# Interface swaps in a minibinder against a bacterial pyridoxamine 5'-phosphate oxidase domain protein

The target is a bacterial protein containing a pyridoxamine 5'-phosphate oxidase N-terminal domain. Its binding site combines a methionine-rich helical stretch with neighboring strands and loops. All structures and outcomes here are model predictions, not experimental measurements.

Target sequence: MDKLTTKLLTHQNECTISWITRDGSPASTVVSFIWEDGAIWMTALSASARVGAIRRDPRISVVVSGKGCKVGDTRCVSMRGRCEILDSAEIRDWFFPRFSRKVLHKSRMGASMMAKAMNSPGNLVLKFTPEKTIPYDARRAMQVANFLP

Starting binder, 80 residues: DLEKFVNKGDPREIGRLIIFLFKRINSGSVSPEEEAKMLGTIEFLFKLFNAAAEKSGSDEADQIFNEIFSVSAIEDDEDD

A model of the two together, with the target as the first chain:
């Protein structure tokens, strides 16, 4: 994985996740994430449609865009892979403090309280492991356009 | 009117209050004492939100859940 992609995954706070609904159609939403241990980590309500869908078929797609991010506003990364639903105390105690610190990076007390509140049975941990990663950077297209006229 | 929001049991209304309080905390304009009180309120509201979202089982509850955690994602480069 190249340095620009790693930098994007480290600094961007939101991604688009897509899953397979019961009728085979794609559905998508935007979620906050953290990039750790070669995976995209997220949380979801246990009752959510996407949790039900992932239990049926763990294949999802994840897109991380550089939009609104200084690291690479012309860059995005599209990933396909499998998502695990994890619920152990060890994983919860590792995930929620880290996730909350990234989301509420301006308030350490706020992040600590958020981590405690989120660490409840109704909130599951999702671990997405990329199997195919396709980076894109619009800078090359812009350089060609500037060269022509 | 907090009690009216809570008594309705609507996860959207509870979630909007959580978002409002997080935005206040993340603005940097509240004292540490006020922040601690707001966080205690947020912790209580999360419990109510989770209960309401479980009963509704709706995509709307899931959307609000995701929005709560996007409250701090608007800033691109705040400081060091």
């Amino acid at each position: 994985m190249d340095k620009l992609t790693t930098k994007l995954l480290t600094h961007q706070n939101e991604c688009t996740i897509s899953w397979i609904t019961r009728d085979g159609s794609p559905a998508s939403t935007v979620v906050s994430f953290i990039w750790e241990d070669g995976a995209i980590w997220m949380t979801a309500l246990s009752a959510s449609a996407r949790v039900g869908a992932i239990r049926r078929d763990p294949r999802i797609s994840v897109v991380v865009s550089g939009k609104g991010c200084k690291v690479g506003d012309t860059r995005c990364v599209s990933m396909r892979g499998r998502c695990e639903i994890l619920d152990s105390a060890e994983i919860r105690d590792w995930f929620f403090p880290r996730f909350s610190r990234k989301v509420l990076h301006k308030s350490r007390m706020g992040a600590s309280m958020m981590a405690k509140a989120m660490n409840s049975p109704g909130n599951l941990v999702l671990k997405f492991t990329p199997e195919k990663t396709i980076p894109y950077d619009a800078r090359r297209a812009m350089q060609v356009a500037n060269f022509l006229p | 009117d907090l009690e009216k929001f809570v008594n309705k049991g609507d996860p959207r209304e509870i979630g909007r209050l959580i978002i409002f309080l997080f935005k206040r905390i993340n603005s940097g304009s509240v004292s540490p004492e006020e922040e601690a009180k707001m966080l205690g309120t947020i912790e209580f509201l999360f419990k109510l939100f989770n209960a309401a979202a479980e009963k509704s089982g709706s995509d709307e509850a899931d959307q609000i859940f995701n929005e709560i955690f996007s409250v701090s994602a608007i800033e691109d480069d705040e400081d060091d």

Initially, binder helices 2 and 3 lie along the target's L104, M113 and M114, while helix 4 reaches its L45, R50 and F99. Each design introduces swaps into the baseline, the best binder so far, and is compared with it.

## F22M and G40V

With F22M and G40V, the design is likely a far better binder and becomes the baseline. M22, in helix 2, keeps the phenylalanine's contacts with target L104 and M114. In helix 3, G40 grazes target M113, while V40 has no consistent partner.

Binder I25 now meets target L104, and binder N26 touches target H105 and hydrogen-bonds to the V103 backbone. Flexible methionine may let helix 2 settle closer, but neither swap is tested alone.

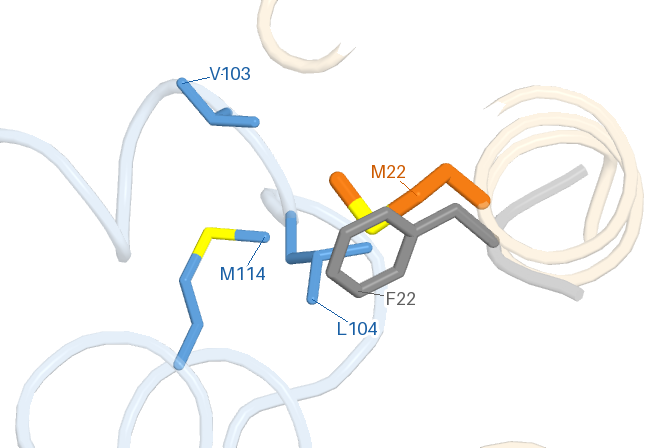
F22M near target V103, L104 and M114, with the old side chain gray, the new one orange and target residues blue. The close-ups each come from a single predicted structure, whose polar contacts are dashed; the description keeps to bonds found in a majority of the models.

## S72Q

S72Q is a predicted gain for binding and is carried forward. This loop residue hydrogen-bonds to target N13 through its own backbone both before and after the swap, so the contacts do not explain the improvement.

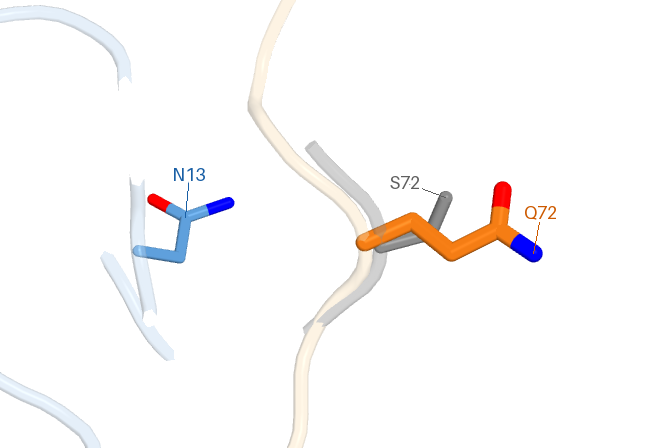
S72Q beside target N13.

## E35L, F69Y and D76N

The binder with E35L, F69Y and D76N should bind less avidly than the baseline, which stands. L35 trades a hydrogen bond to target S107 for contact with M109 and G110. Y69, in helix 4, keeps target S32, F99 and M118, leaves V103, and gains T43 and a hydrogen bond to N123. Loop position 76 remains unengaged.

Binder N26 also loses its bond to the target's V103 backbone. The forfeited hydrogen bonds may outweigh the new contacts.

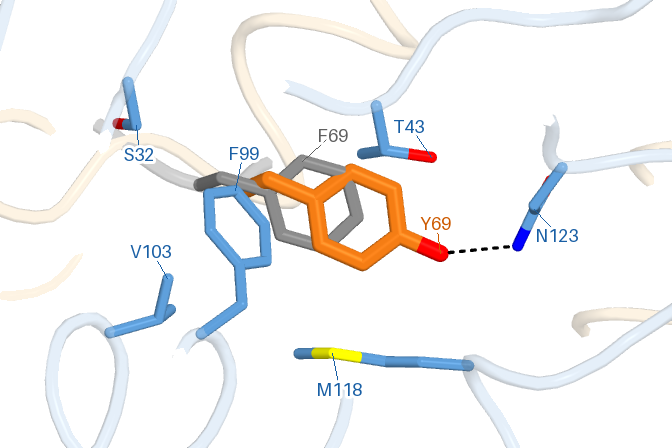
F69Y among target S32, T43, F99, V103, M118 and N123.

## F49Y and N50K

For the F49Y and N50K variant, the modelled interface binds far worse, and both helix 3 swaps are dropped. Neither aromatic residue at 49 holds a lasting contact. N50 lightly brushes target L45, S120 and N123, whereas K50 hydrogen-bonds to S120. The long, charged lysine may fit poorly here, though the contacts alone do not account for the loss.

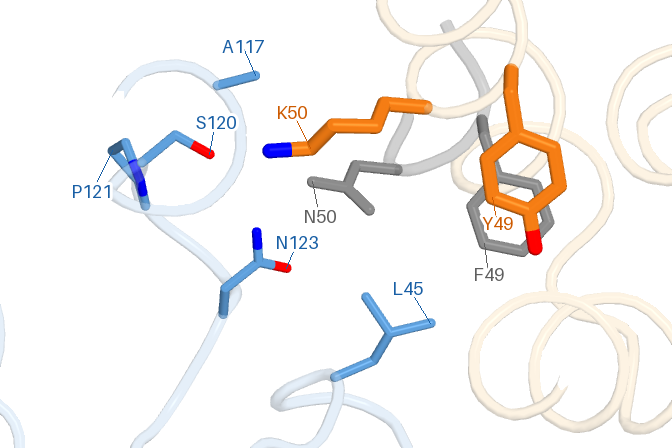
N50K and F49Y near target L45, A117, S120, P121 and N123.

## D62Q

The predicted outcome of D62Q is a large loss of binding, so the aspartate stays. D62, in helix 4, touches target S48 and forms a salt bridge with R50. Q62 still touches both and adds a hydrogen bond to the target's L45 backbone, but it is neutral. The charge pair appears to be worth more than the added contact.

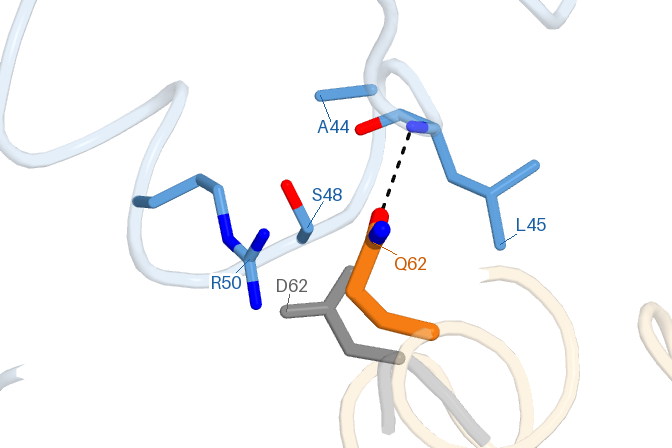
D62Q with target A44, L45, S48 and R50.

## M22F and I42K

With M22F and I42K, predicted binding falls sharply, and the baseline is unchanged. The binder adopts a different pose, with F22 against target M114 and M118 rather than L104 and M114. I42, in helix 3, skims target M114, whereas K42 hydrogen-bonds to N123. A charge beside the methionines may favor this displacement, although the restored phenylalanine could contribute.

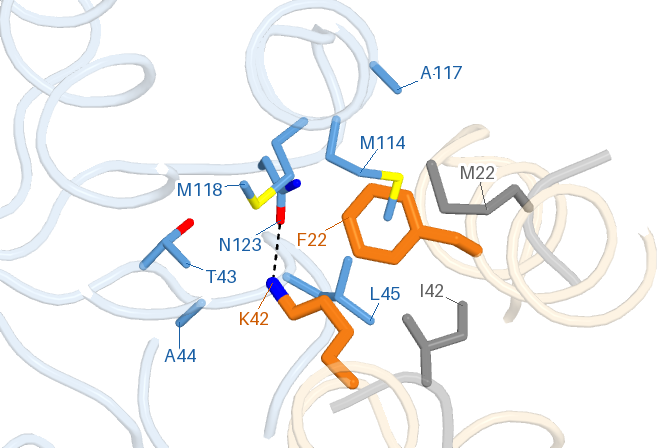
M22F and I42K near target L45, M114, M118 and N123, with the old binder laid onto the new pose.

## I42V

I42V likely makes a poorer binder and is not kept. Valine, one carbon smaller, loses the isoleucine's light touch on target M114, and binder N26 parts from target H105. Even marginal nonpolar contact may help seat the helices.

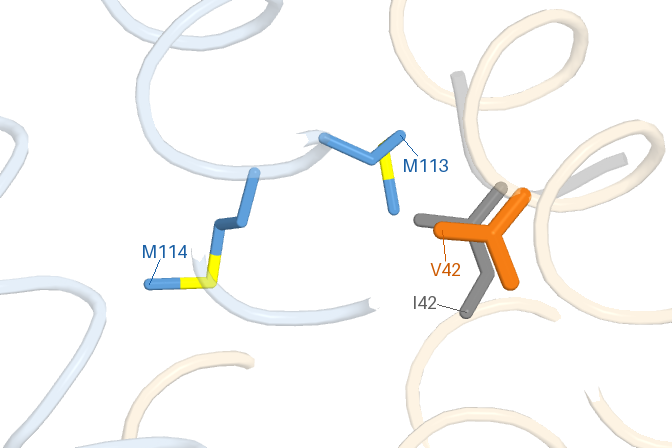
I42V near target M113 and M114.

## L39R and D62N

Together, L39R and D62N are a large predicted loss for binding and are discarded. The complex cannot be modelled reliably, so the new contacts are unknown. In the baseline, L39 of helix 3 covers target M109, G110 and M113, and D62 pairs with target R50. Adding charge at the nonpolar patch and removing it from the salt bridge could each be costly.

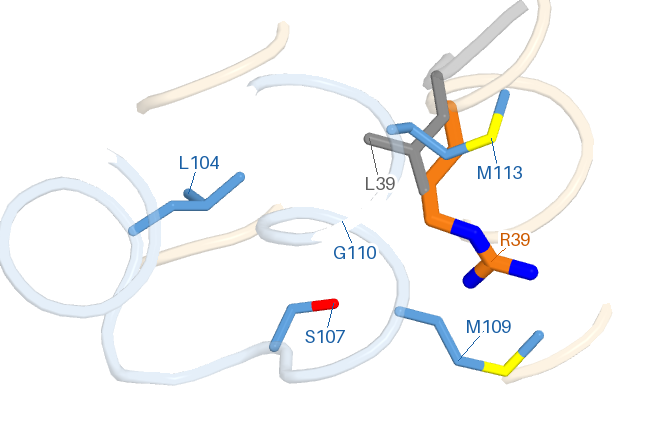
L39R near target L104, S107, M109, G110 and M113.

## E35D, L39V and A61L

The binder with E35D, L39V and A61L should bind more avidly and becomes the baseline. D35 preserves the hydrogen bond to target S107, and V39 still covers M109, G110 and M113. In helix 4, A61 grazes target L45, but L61 finds no regular partner.

Binder F46 gains contact with target M114, and binder E54 hydrogen-bonds to the target's G122 backbone. Shorter side chains may let helix 3 approach more closely, though no swap is isolated.

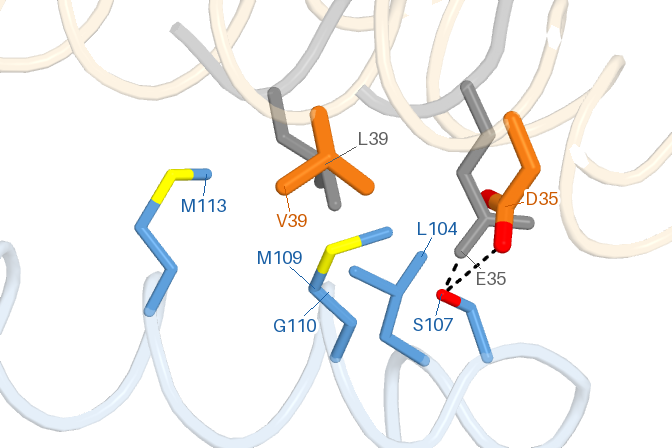
L39V and E35D near target L104, S107, M109, G110 and M113.

## A53D

For the A53D variant, the modelled interface binds far worse, so alanine remains. Both residues, in helix 3, rest against target L45, but aspartate brings a carboxylate to a nonpolar neighbor, a plausible penalty. Binder N26 gains a bond to the target's K106 backbone, while binder V39, E43 and E54 lose their respective links to target M109, M113 and the G122 backbone.

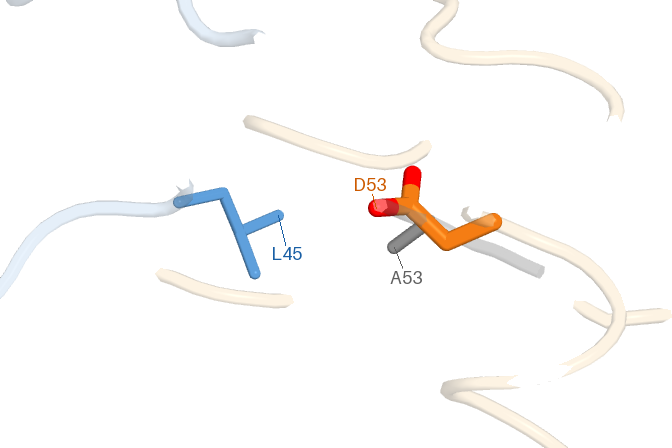
A53D against target L45.

## M22Y, A53E and E75L

The predicted outcome of M22Y, A53E and E75L is a large loss of binding, and none is retained. No dependable pose emerges. In the baseline, M22 touches target L104, A53 touches target L45, and E75 in the loop forms a salt bridge with target K70. Another acid at 53 may repeat the mismatch of A53D, but the other swaps could share the cost.

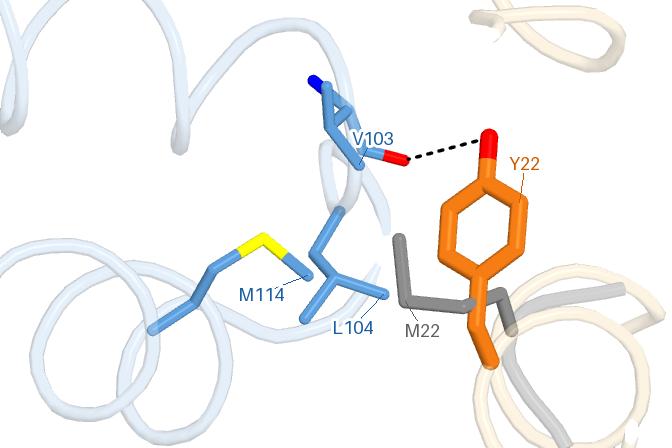
M22Y near target V103, L104 and M114.

## E43R and E54D

With E43R and E54D, expected binding drops steeply, and the baseline holds. The binder's placement becomes uncertain. Both positions lie in helix 3, where E43 lies against target M113 and E54 bonds to the target's G122 backbone. Arginine may crowd the methionine, and aspartate may be too short to reach the glycine.

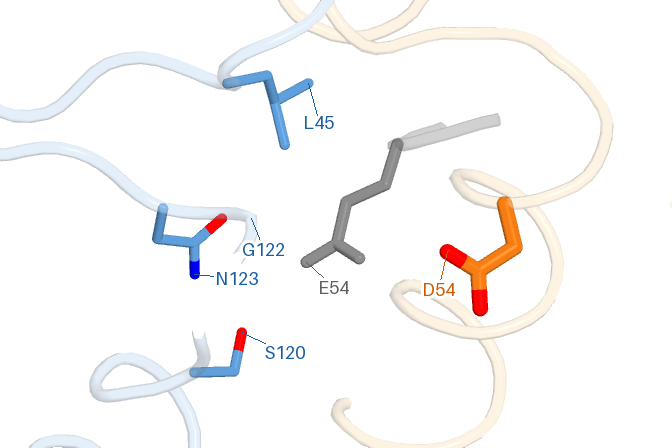
E54D near target L45, S120, G122 and N123, with the variant laid onto the earlier design's pose.

## E43V, F46M and F65L

The design with E43V, F46M and F65L is likely a poorer binder and is set aside. V43 still meets target M113. F46, in helix 3, spans target M114, A117 and M118, but M46 reaches only M114. F65, in helix 4, covers target T43, A44, L45 and N123, whereas L65 retains only L45.

Binder N50 exchanges hydrogen bonds to target S120 and N123 for one to the A117 backbone. The broad aromatic rings probably fill space that their replacements cannot.

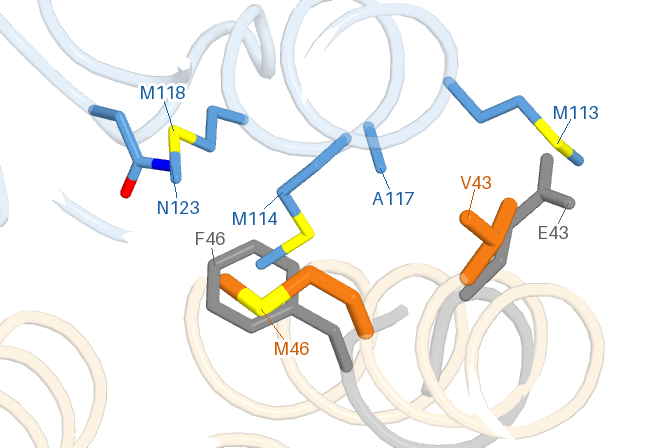
F46M and E43V near target M113, M114, A117, M118 and N123.

## S70A and E75L

S70A with E75L makes no real difference to predicted binding, and the baseline is kept. A70 loses the serine's hydrogen bond to target E14, L75 loses the salt bridge with target K70, and binder I74 gives up a backbone bond to target H11. These loop interactions seem dispensable, perhaps because water competes for them.

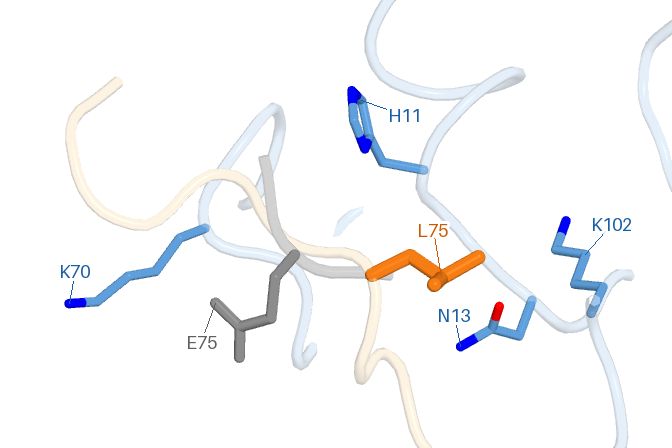
E75L near target H11, N13, K70 and K102.

## F46R and I74R

The binder with F46R and I74R should bind far less avidly, and neither swap is adopted. The model cannot place it with confidence. Baseline F46 lies across target M114, A117 and M118, while I74 touches target K102 and shares a backbone bond with H11. Arginine plausibly suits neither the nonpolar patch nor a position beside lysine.

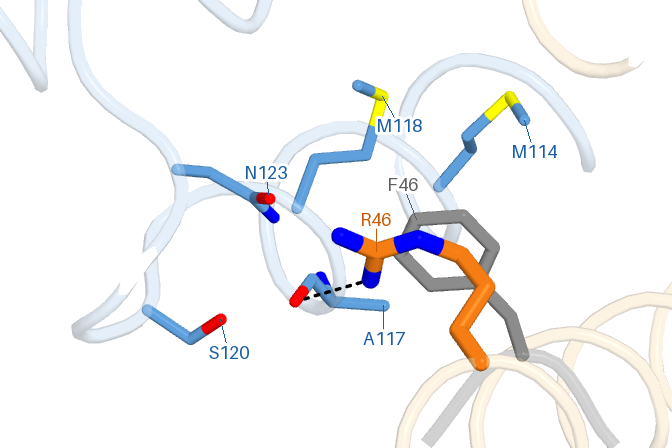
F46R near target M114, A117, M118, S120 and N123.

## I42L, I74Q and D79W

For the I42L, I74Q and D79W variant, the modelled interface binds worse, leaving the baseline in place. L42 meets target M113 instead of skimming M114. Q74 loses target H11 and K102, and position 79 in the tail stays unengaged.

Binder I25 and N26 gain contact with target K106, but binder N50 and E54 lose their hydrogen bonds to the target's S120, N123 and G122. Helix 3 may sit less favorably.

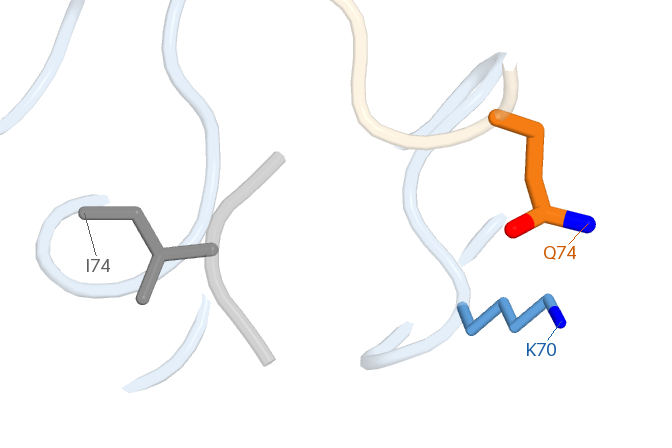
I74Q near target K70, with the old binder laid onto the new pose.

## D35E and E43A

The predicted outcome of D35E and E43A is a gain in binding, and both are kept. The restored E35 hydrogen-bonds to target S107 and also rests against it. A43 maintains contact with target M113 without the glutamate's bulk or charge.

Binder V40, I42 and K47 now engage target M113, M114 and A117, respectively. Helix 3 appears to fit more snugly, though the credit belongs to the pair.

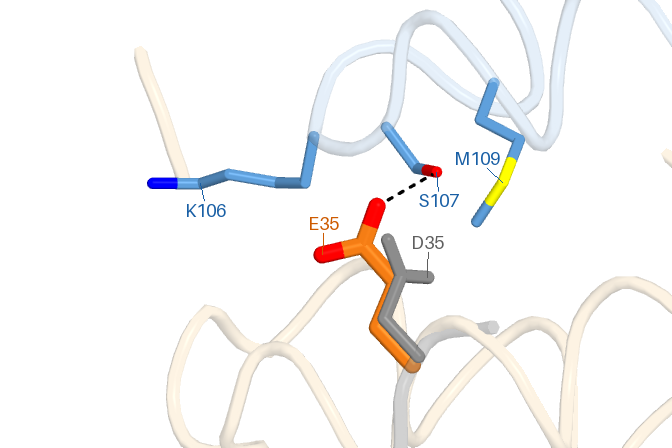
D35E near target K106, S107 and M109.

## The best design

The design from D35E and E43A is the best overall, with a confidently modelled interface and far better predicted binding than the start. Its net swaps are F22M, L39V, G40V, E43A, A61L and S72Q.

Final sequence: DLEKFVNKGDPREIGRLIIFLMKRINSGSVSPEEEAKMVVTIAFLFKLFNAAAEKSGSDELDQIFNEIFSVQAIEDDEDD

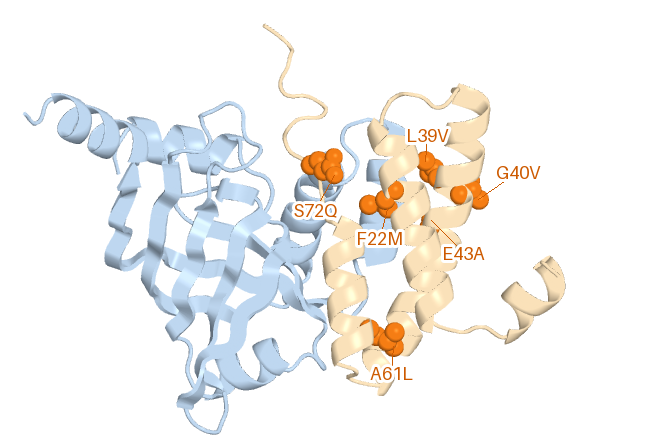
The final complex, with the target pale blue, the binder pale orange and side chains that differ from the start as orange spheres.

## What the target wants

The predictions favor a close, nonpolar fit to the target's M109–M118 stretch, using compact binder residues V39, V40 and A43, isoleucine at 42 and an aromatic ring at 46. Binder M22 and I25 cover target L104, F65 covers target L45, and F69 reaches target F99, M114 and M118. Many of these preferences rest on grouped swaps.

Around this core, the favored designs pair an acid at binder position 62 with target R50. They also supply hydrogen bonds from binder N26 to the target's V103 backbone, from an acid at 35 to S107, from N50 to S120 and N123, and from E54 to the G122 backbone. Glutamine is preferred over serine at 72 for unclear reasons, while the polar contacts at 70 and 75 appear optional.

Single swaps argue most directly against neutralizing binder D62, placing an acid at 53 or shortening I42. Grouped swaps also caution against long, positively charged side chains at 39, 42, 43, 46 and 50, and against replacing the phenylalanines at 46, 65 and 69.